# Mutations in an antibody Fv modelled against a DUF3127 domain-containing protein from Bacteroidota

Target sequence: MQMEARISQIMDEQVISDRFRKREFVVQTKEQYPQTLCFEFTQDKTGVLDSYTGGQEVVIEFNVRGREWTPPQGGATRYYTTLQAWKMSPLAQSASSAPPTDLPPAGQPFAPSGADNSVLDDDLPF

Starting Fv, numbered sequentially along each chain: VH: QVQLQESGPGLVKPSETLSLTCSVSGGSGSNISYTWIRQPPGKGLEWVGYIFNGERIYYNPSLKSRITISVAPSKNHFSLELTSMTAADTAVYYCARLDLGTSYLDEYWGQGTLVTVSS VL: DIVMTQSPVSLPVTPGEPASISCNSSQSLLYSVGVNFLDWYLQKPGQSPKLMIYLGSTRAFGVPDRFSGSGSGTDFTLKISRVEAEDVGVYYCMQNYQGPKTFGPGTRVDIK

The two are predicted to dock like this:
Amino acid sequence: MQMEARISQIMDEQVISDRFRKREFVVQTKEQYPQTLCFEFTQDKTGVLDSYTGGQEVVIEFNVRGREWTPPQGGATRYYTTLQAWKMSPLAQSASSAPPTDLPPAGQPFAPSGADNSVLDDDLPF
Amino acid sequence: QVQLQESGPGLVKPSETLSLTCSVSGGSGSNISYTWIRQPPGKGLEWVGYIFNGERIYYNPSLKSRITISVAPSKNHFSLELTSMTAADTAVYYCARLDLGTSYLDEYWGQGTLVTVSS
Amino acid sequence: DIVMTQSPVSLPVTPGEPASISCNSSQSLLYSVGVNFLDWYLQKPGQSPKLMIYLGSTRAFGVPDRFSGSGSGTDFTLKISRVEAEDVGVYYCMQNYQGPKTFGPGTRVDIK
């Protein structure tokens, strides 16, 4: 799946165990009524985010991952959905295929998007 | 290529302290796990404990009061001390190293060293 | 402690045929979607254990694609699509969801 979005926040890397690390980032979709979505890179892909900052517009390539879980003792089944990114590229430079330029660290909260969100396919996991 | 080699005594008297060293050659990285595992002769594997990033230490609770694991500042070796040895501690002791910072996980193990607890 | 069980205890195999090993945990090993803290090891005769599969289904470096891990939560399976003679040994599952890390009792895979 692919989506155009504006980065609002890049989180610090989380080392969950000696087997698994991840890094979350929050974006705003580029549609008329923007949605706030949390994506993640995992393992060695967490380094992709080093080249980006908040406010930057990007194209995100991702998988929608879902699963159910039922407590071992019984009870209600829970459903979990994750937006797992595997590639990201700058939107402003996507036509030229130029590499992203390193930017200052993200420091600003997401602002509601009024710009250019109509070009992103609203193919959301929900 | 990362290589690991256990060294230490093959025979330990009851109530004495086992001291093993794992020498590590090759490789460096980020988010490194150093682990000790043991296998009693003819039996399965038992996790002993590990140290992650030189800071987070986890011991098997059944052994916790008797274990010390440490990593040399050079990261060229790490060690296991196990006090108050008994016959139940007779096993092949393995050291292992994992680098979480790579694009794949390739855990390297030593060859193992047999430690026998006997009078 | 999380108790790990495996079946079968012994698995005689014919080269070229598929094989399947089950692992069960006393509680869920699921961390997040597609991420289970369950590893598979192979200990070949006279050798140290080698990591084969981690996080439930991810092959470690250099592991042939005839090996696959599946399952989630409490039930896991290691499959070998076409067994080769070099695949003999004892297969262990291990949980790393919480301390202490615990191994299953092992499944011995031998040629018939």

All structures and outcomes are computed predictions, untested by experiment.

## VH N31E/T102Y

The predicted consequence of VH N31E/T102Y for complex formation is a large loss. VH Asn31 only grazes target Glu13, Val15 and Arg21, and VH Thr102 grazes target Asp44. The variant has no reliably modelled placement, so contacts cannot explain the loss. The starting design remains the running best.

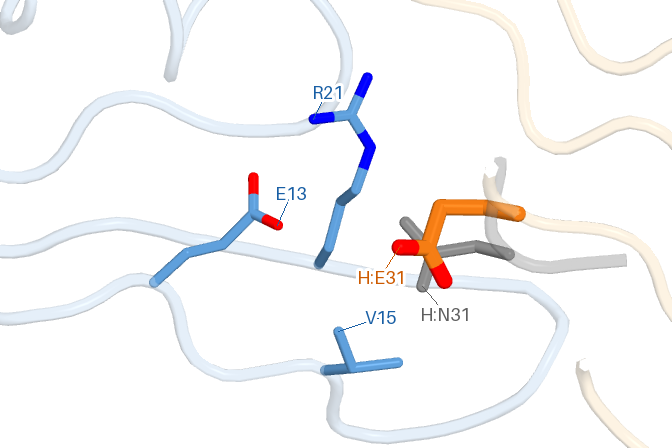
VH N31E overlaid on the earlier complex, with the old side chain gray, the new one orange and target Glu13, Val15 and Arg21 blue. Dashes in these pictures mark polar contacts in a single prediction; the text counts only contacts that most of the models share.

## VH F52I

The VH F52I variant is predicted to roughly keep the affinity of the running best. In CDR-H2, Phe52 rests against target Val15 and Asp18, whereas isoleucine reaches only Asp18. The ring appears dispensable here, but the mutation is not carried forward.

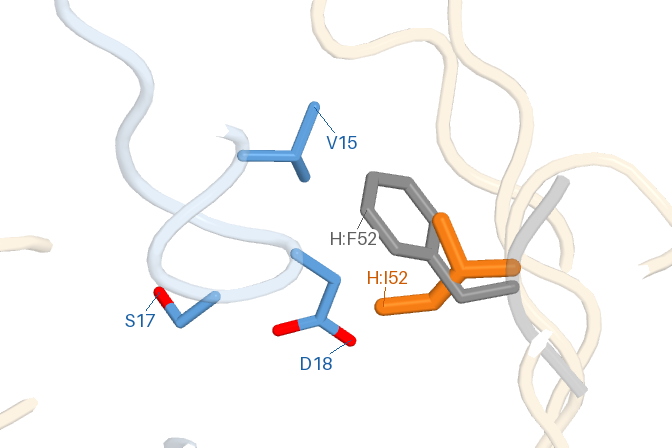
VH F52I near target Val15, Ser17 and Asp18, with the old binder overlaid on the new complex.

## VH N31H

In terms of predicted binding, VH N31H is an improvement and becomes the running best. Where asparagine made glancing contact, this CDR-H1 histidine hydrogen-bonds to target Glu13 and lies against Arg21. A flat, polar ring probably suits both neighbors. VH Phe52 also gains contact with target Ser17.

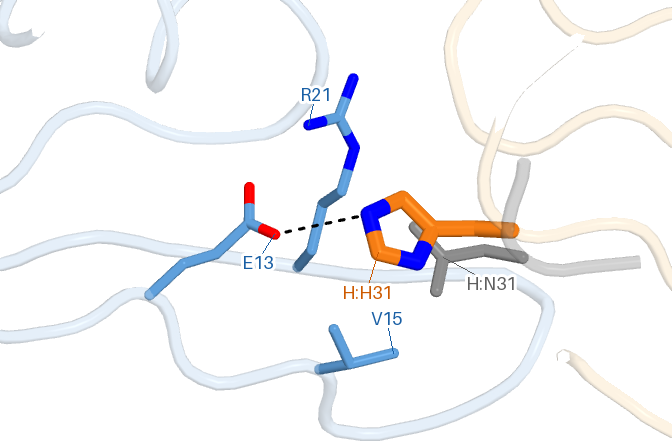
VH N31H with target Glu13, Val15 and Arg21.

## VL G34D/L55I

VL G34D/L55I brings a predicted gain in complex formation and is carried forward. In CDR-L1, Gly34 has no stable contact, while aspartate forms a salt bridge with target Arg65. VL Ile55 contacts target Arg19 and Phe20, as leucine did. The new charge pair is a plausible cause, but the mutations come together and the binder also shifts.

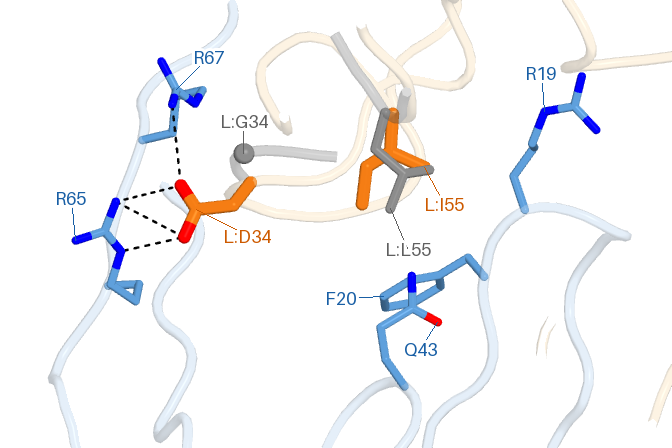
VL G34D/L55I with target Arg19, Phe20, Gln43, Arg65 and Arg67.

## VL D39L/Y54K

The VL D39L/Y54K variant is expected to lose much affinity and is discarded. It removes the salt bridge from VL Asp39 to target Arg19 and replaces framework Tyr54, which brushes that arginine, with a positive charge. Either could be unfavorable, but no dependable complex emerges to show which.

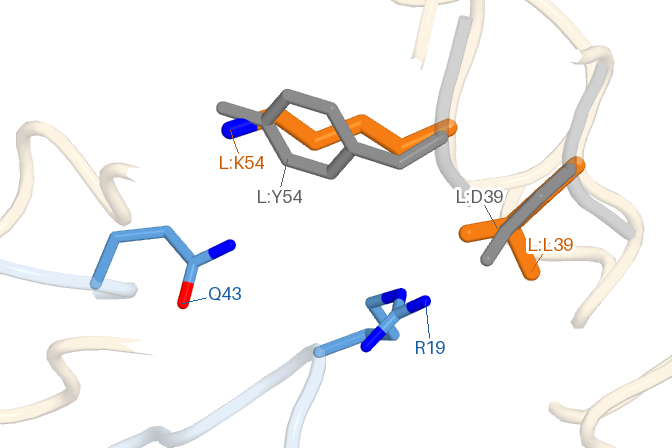
VL D39L/Y54K overlaid on the earlier complex, near target Arg19 and Gln43.

## VH L105E

For predicted binding, VH L105E is a large step backward and is rejected. In CDR-H3, Leu105 packs against target Arg19, while glutamate makes only marginal contact with Asp18 and Arg19. Nearby contacts rearrange, and VH Tyr50 loses target Asp18. Arg19 already has acidic partners, so nonpolar cover probably serves it better than another charge.

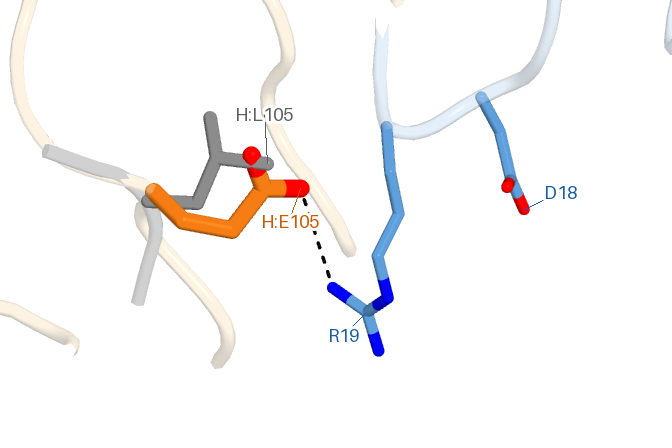
VH L105E near target Asp18 and Arg19, with the old binder overlaid on the new complex.

## VH F52V

VH F52V leads to a predicted loss in complex formation and is dropped. Phe52 touches target Val15, Ser17 and Asp18, but valine holds none of them. The binder shifts, and VH Ser33 loses its hydrogen bond to Asp18. Since isoleucine was tolerated earlier, valine may simply be too short.

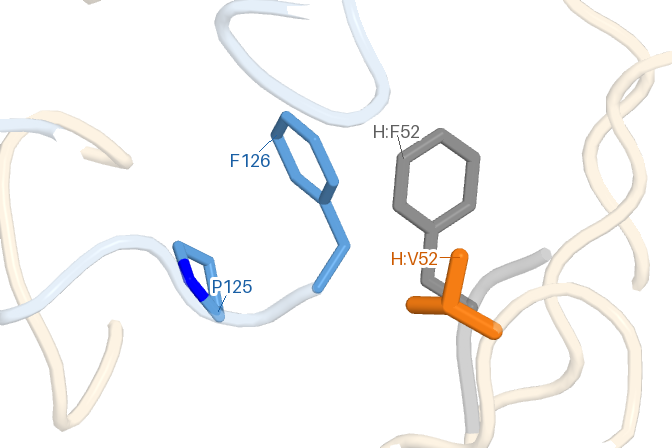
VH F52V with target Pro125 and Phe126, the old binder overlaid on the new complex.

## VL S28T

The VL S28T variant is expected to bind about as well as the running best, which stands. Although VL Ser28 contacted target Trp69 in the starting design, neither serine nor threonine now engages the target consistently.

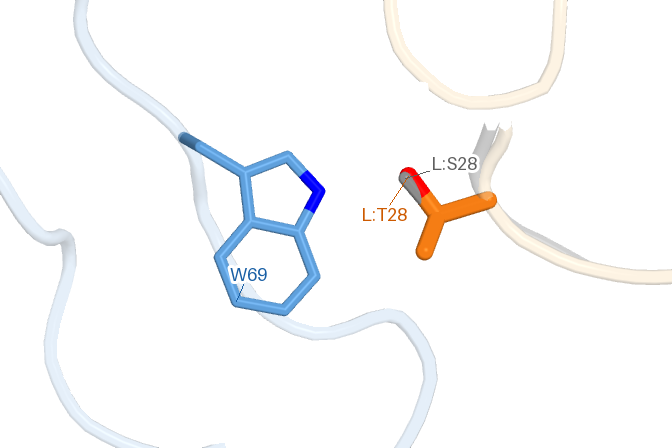
VL S28T near target Trp69, with the old binder overlaid on the new complex.

## VL S28M/V33P

In modelled binding, VL S28M/V33P improves on the running best and replaces it. The longer Met28 reaches target Trp69. Pro33 retains valine's contacts with target Arg65, Gly66 and Tyr80 and its backbone hydrogen bond to Arg67, while trading packing against Arg67 for Thr81 and Thr82. VL Leu30 also gains target Tyr80. Broader CDR-L1 packing may explain the gain, though neither mutation is tested alone.

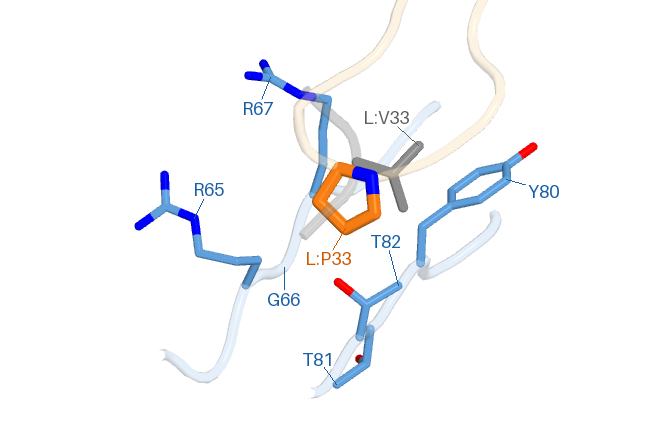
VL V33P with target Arg65, Gly66, Arg67, Tyr80, Thr81 and Thr82.

## VH S33Q and VL Y31F

For VH S33Q/VL Y31F, the computed effect on complex formation is a large loss, and the pair is discarded. VH Ser33 hydrogen-bonds to target Asp18, while VL Tyr31 hydrogen-bonds to Lys22 and lies against Ile16, Phe20 and Leu120. Both hydroxyls disappear, but without a reliable model of the complex their roles cannot be separated.

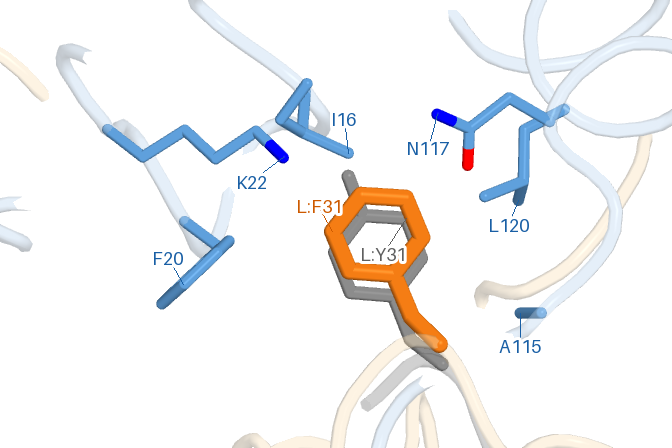
VL Y31F with target residues including Ile16, Phe20, Lys22 and Leu120.

## VL D39L/G99S

The VL D39L/G99S variant is predicted to lose affinity sharply and is not kept. Leu39 still touches target Arg19 but cannot form the salt bridge, and VH Ser33 loses target Asp18. In CDR-L3, Ser99 adds a backbone hydrogen bond to target Asp123, which glycine lacked. Both variants containing D39L fare badly, implicating the lost charge without isolating it.

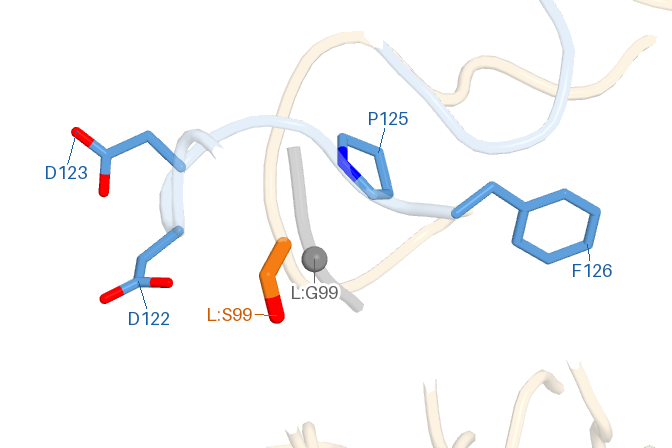
VL G99S with target Asp122, Asp123, Pro125 and Phe126.

## VL P33N

In predicted binding, VL P33N is a step backward, so proline stays. Asparagine keeps target Arg65 and hydrogen-bonds to Thr82, but gives up Gly66, Tyr80, Thr81 and the backbone bond to Arg67. Compact nonpolar side chains, like proline and valine, seem to fit these strands better.

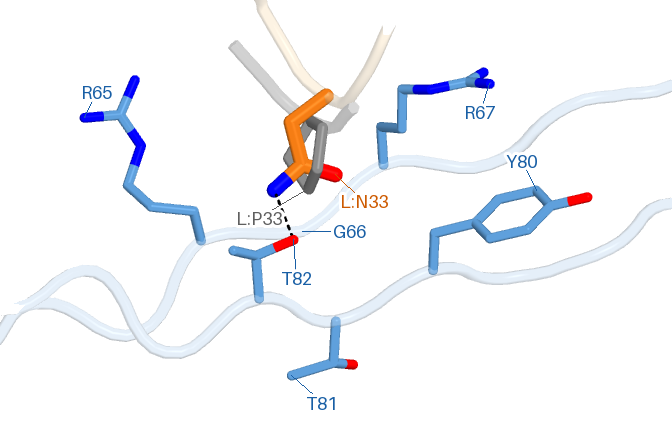
VL P33N with target Arg65, Gly66, Arg67, Tyr80, Thr81 and Thr82.

## VH R56M and VL P100I

VH R56M/VL P100I yields a predicted gain in complex formation and becomes the running best. VH Arg56 touches target Phe126, whereas methionine has no lasting contact, and neither residue at VL position 100 has any. Elsewhere, VL Met28 gains target Tyr80 and VL Phe37 loses Phe20. These contacts do not explain the gain.

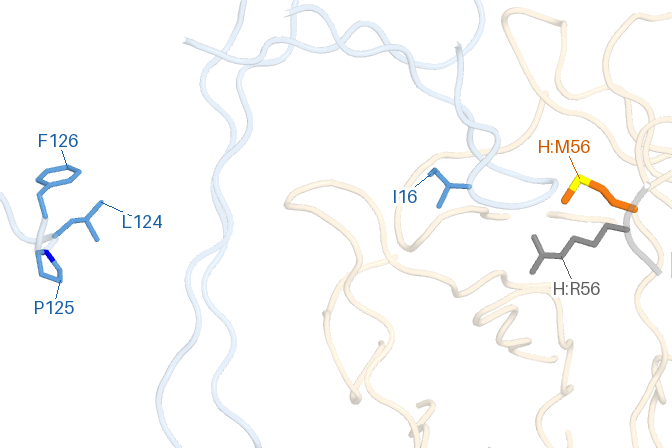
VH R56M with target Ile16, Leu124, Pro125 and Phe126.

## VH L100Q/G101D

The VH L100Q/G101D variant is expected to lose substantial affinity and is rejected. In CDR-H3, Leu100 lies along target Asp18 through Arg21, and both it and Gly101 form backbone hydrogen bonds to Arg21. Polar replacements may disrupt this close fit, although the variant cannot be placed with confidence.

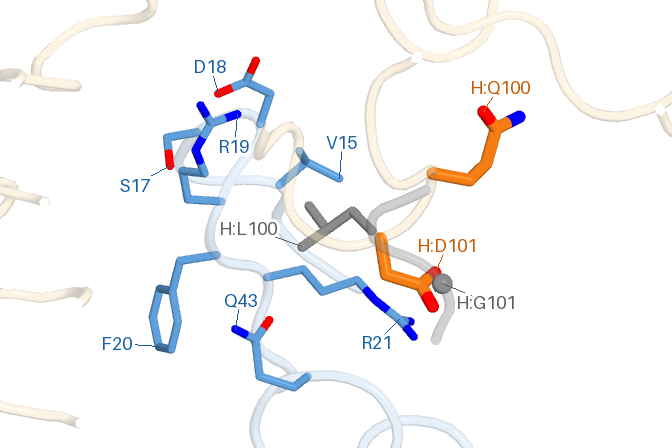
VH L100Q/G101D overlaid on the earlier complex, with target residues including Asp18, Arg19, Phe20 and Arg21.

## The overall best design

The best design carries VH N31H/R56M and VL S28M/V33P/G34D/L55I/P100I. Its interface is modelled with confidence, and it is predicted to bind far better than the starting Fv.

Final sequence: VH: QVQLQESGPGLVKPSETLSLTCSVSGGSGSHISYTWIRQPPGKGLEWVGYIFNGEMIYYNPSLKSRITISVAPSKNHFSLELTSMTAADTAVYYCARLDLGTSYLDEYWGQGTLVTVSS VL: DIVMTQSPVSLPVTPGEPASISCNSSQMLLYSPDVNFLDWYLQKPGQSPKLMIYIGSTRAFGVPDRFSGSGSGTDFTLKISRVEAEDVGVYYCMQNYQGIKTFGPGTRVDIK

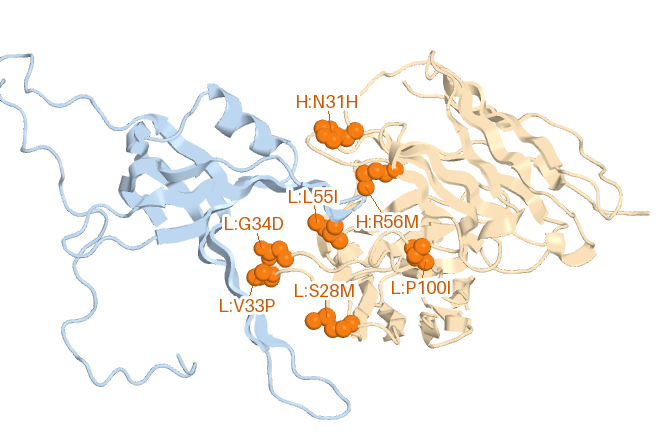
The final complex, with the target pale blue, the binder pale orange and mutated side chains as orange spheres.

## What the predictions favor against this target

The interface centers on target Asp18 through Arg21. At Arg19, the predictions favor acidic partners at VL Asp39 and VH Glu107, with nonpolar cover from VH Leu105. Target Asp18 pairs with VH Ser33 and VL Lys101, beside a sizeable hydrophobic residue at VH position 52. VH Leu100 and Gly101 hold target Arg21, and histidine at VH position 31 links it with Glu13. VL Tyr31 contacts target Phe20 and Lys22.

At the second patch, the favored designs place VL Asp34 against target Arg65, compact VL Pro33 against the neighboring strands, and VL Met28 against Trp69 and Tyr80.

The predictions disfavor glutamate at VH position 105, valine at VH position 52 and asparagine at VL position 33. On evidence from paired mutations only, they also argue against removing the VL Asp39 charge, making VH positions 100 and 101 polar, or altering VH Ser33 and VL Tyr31 together.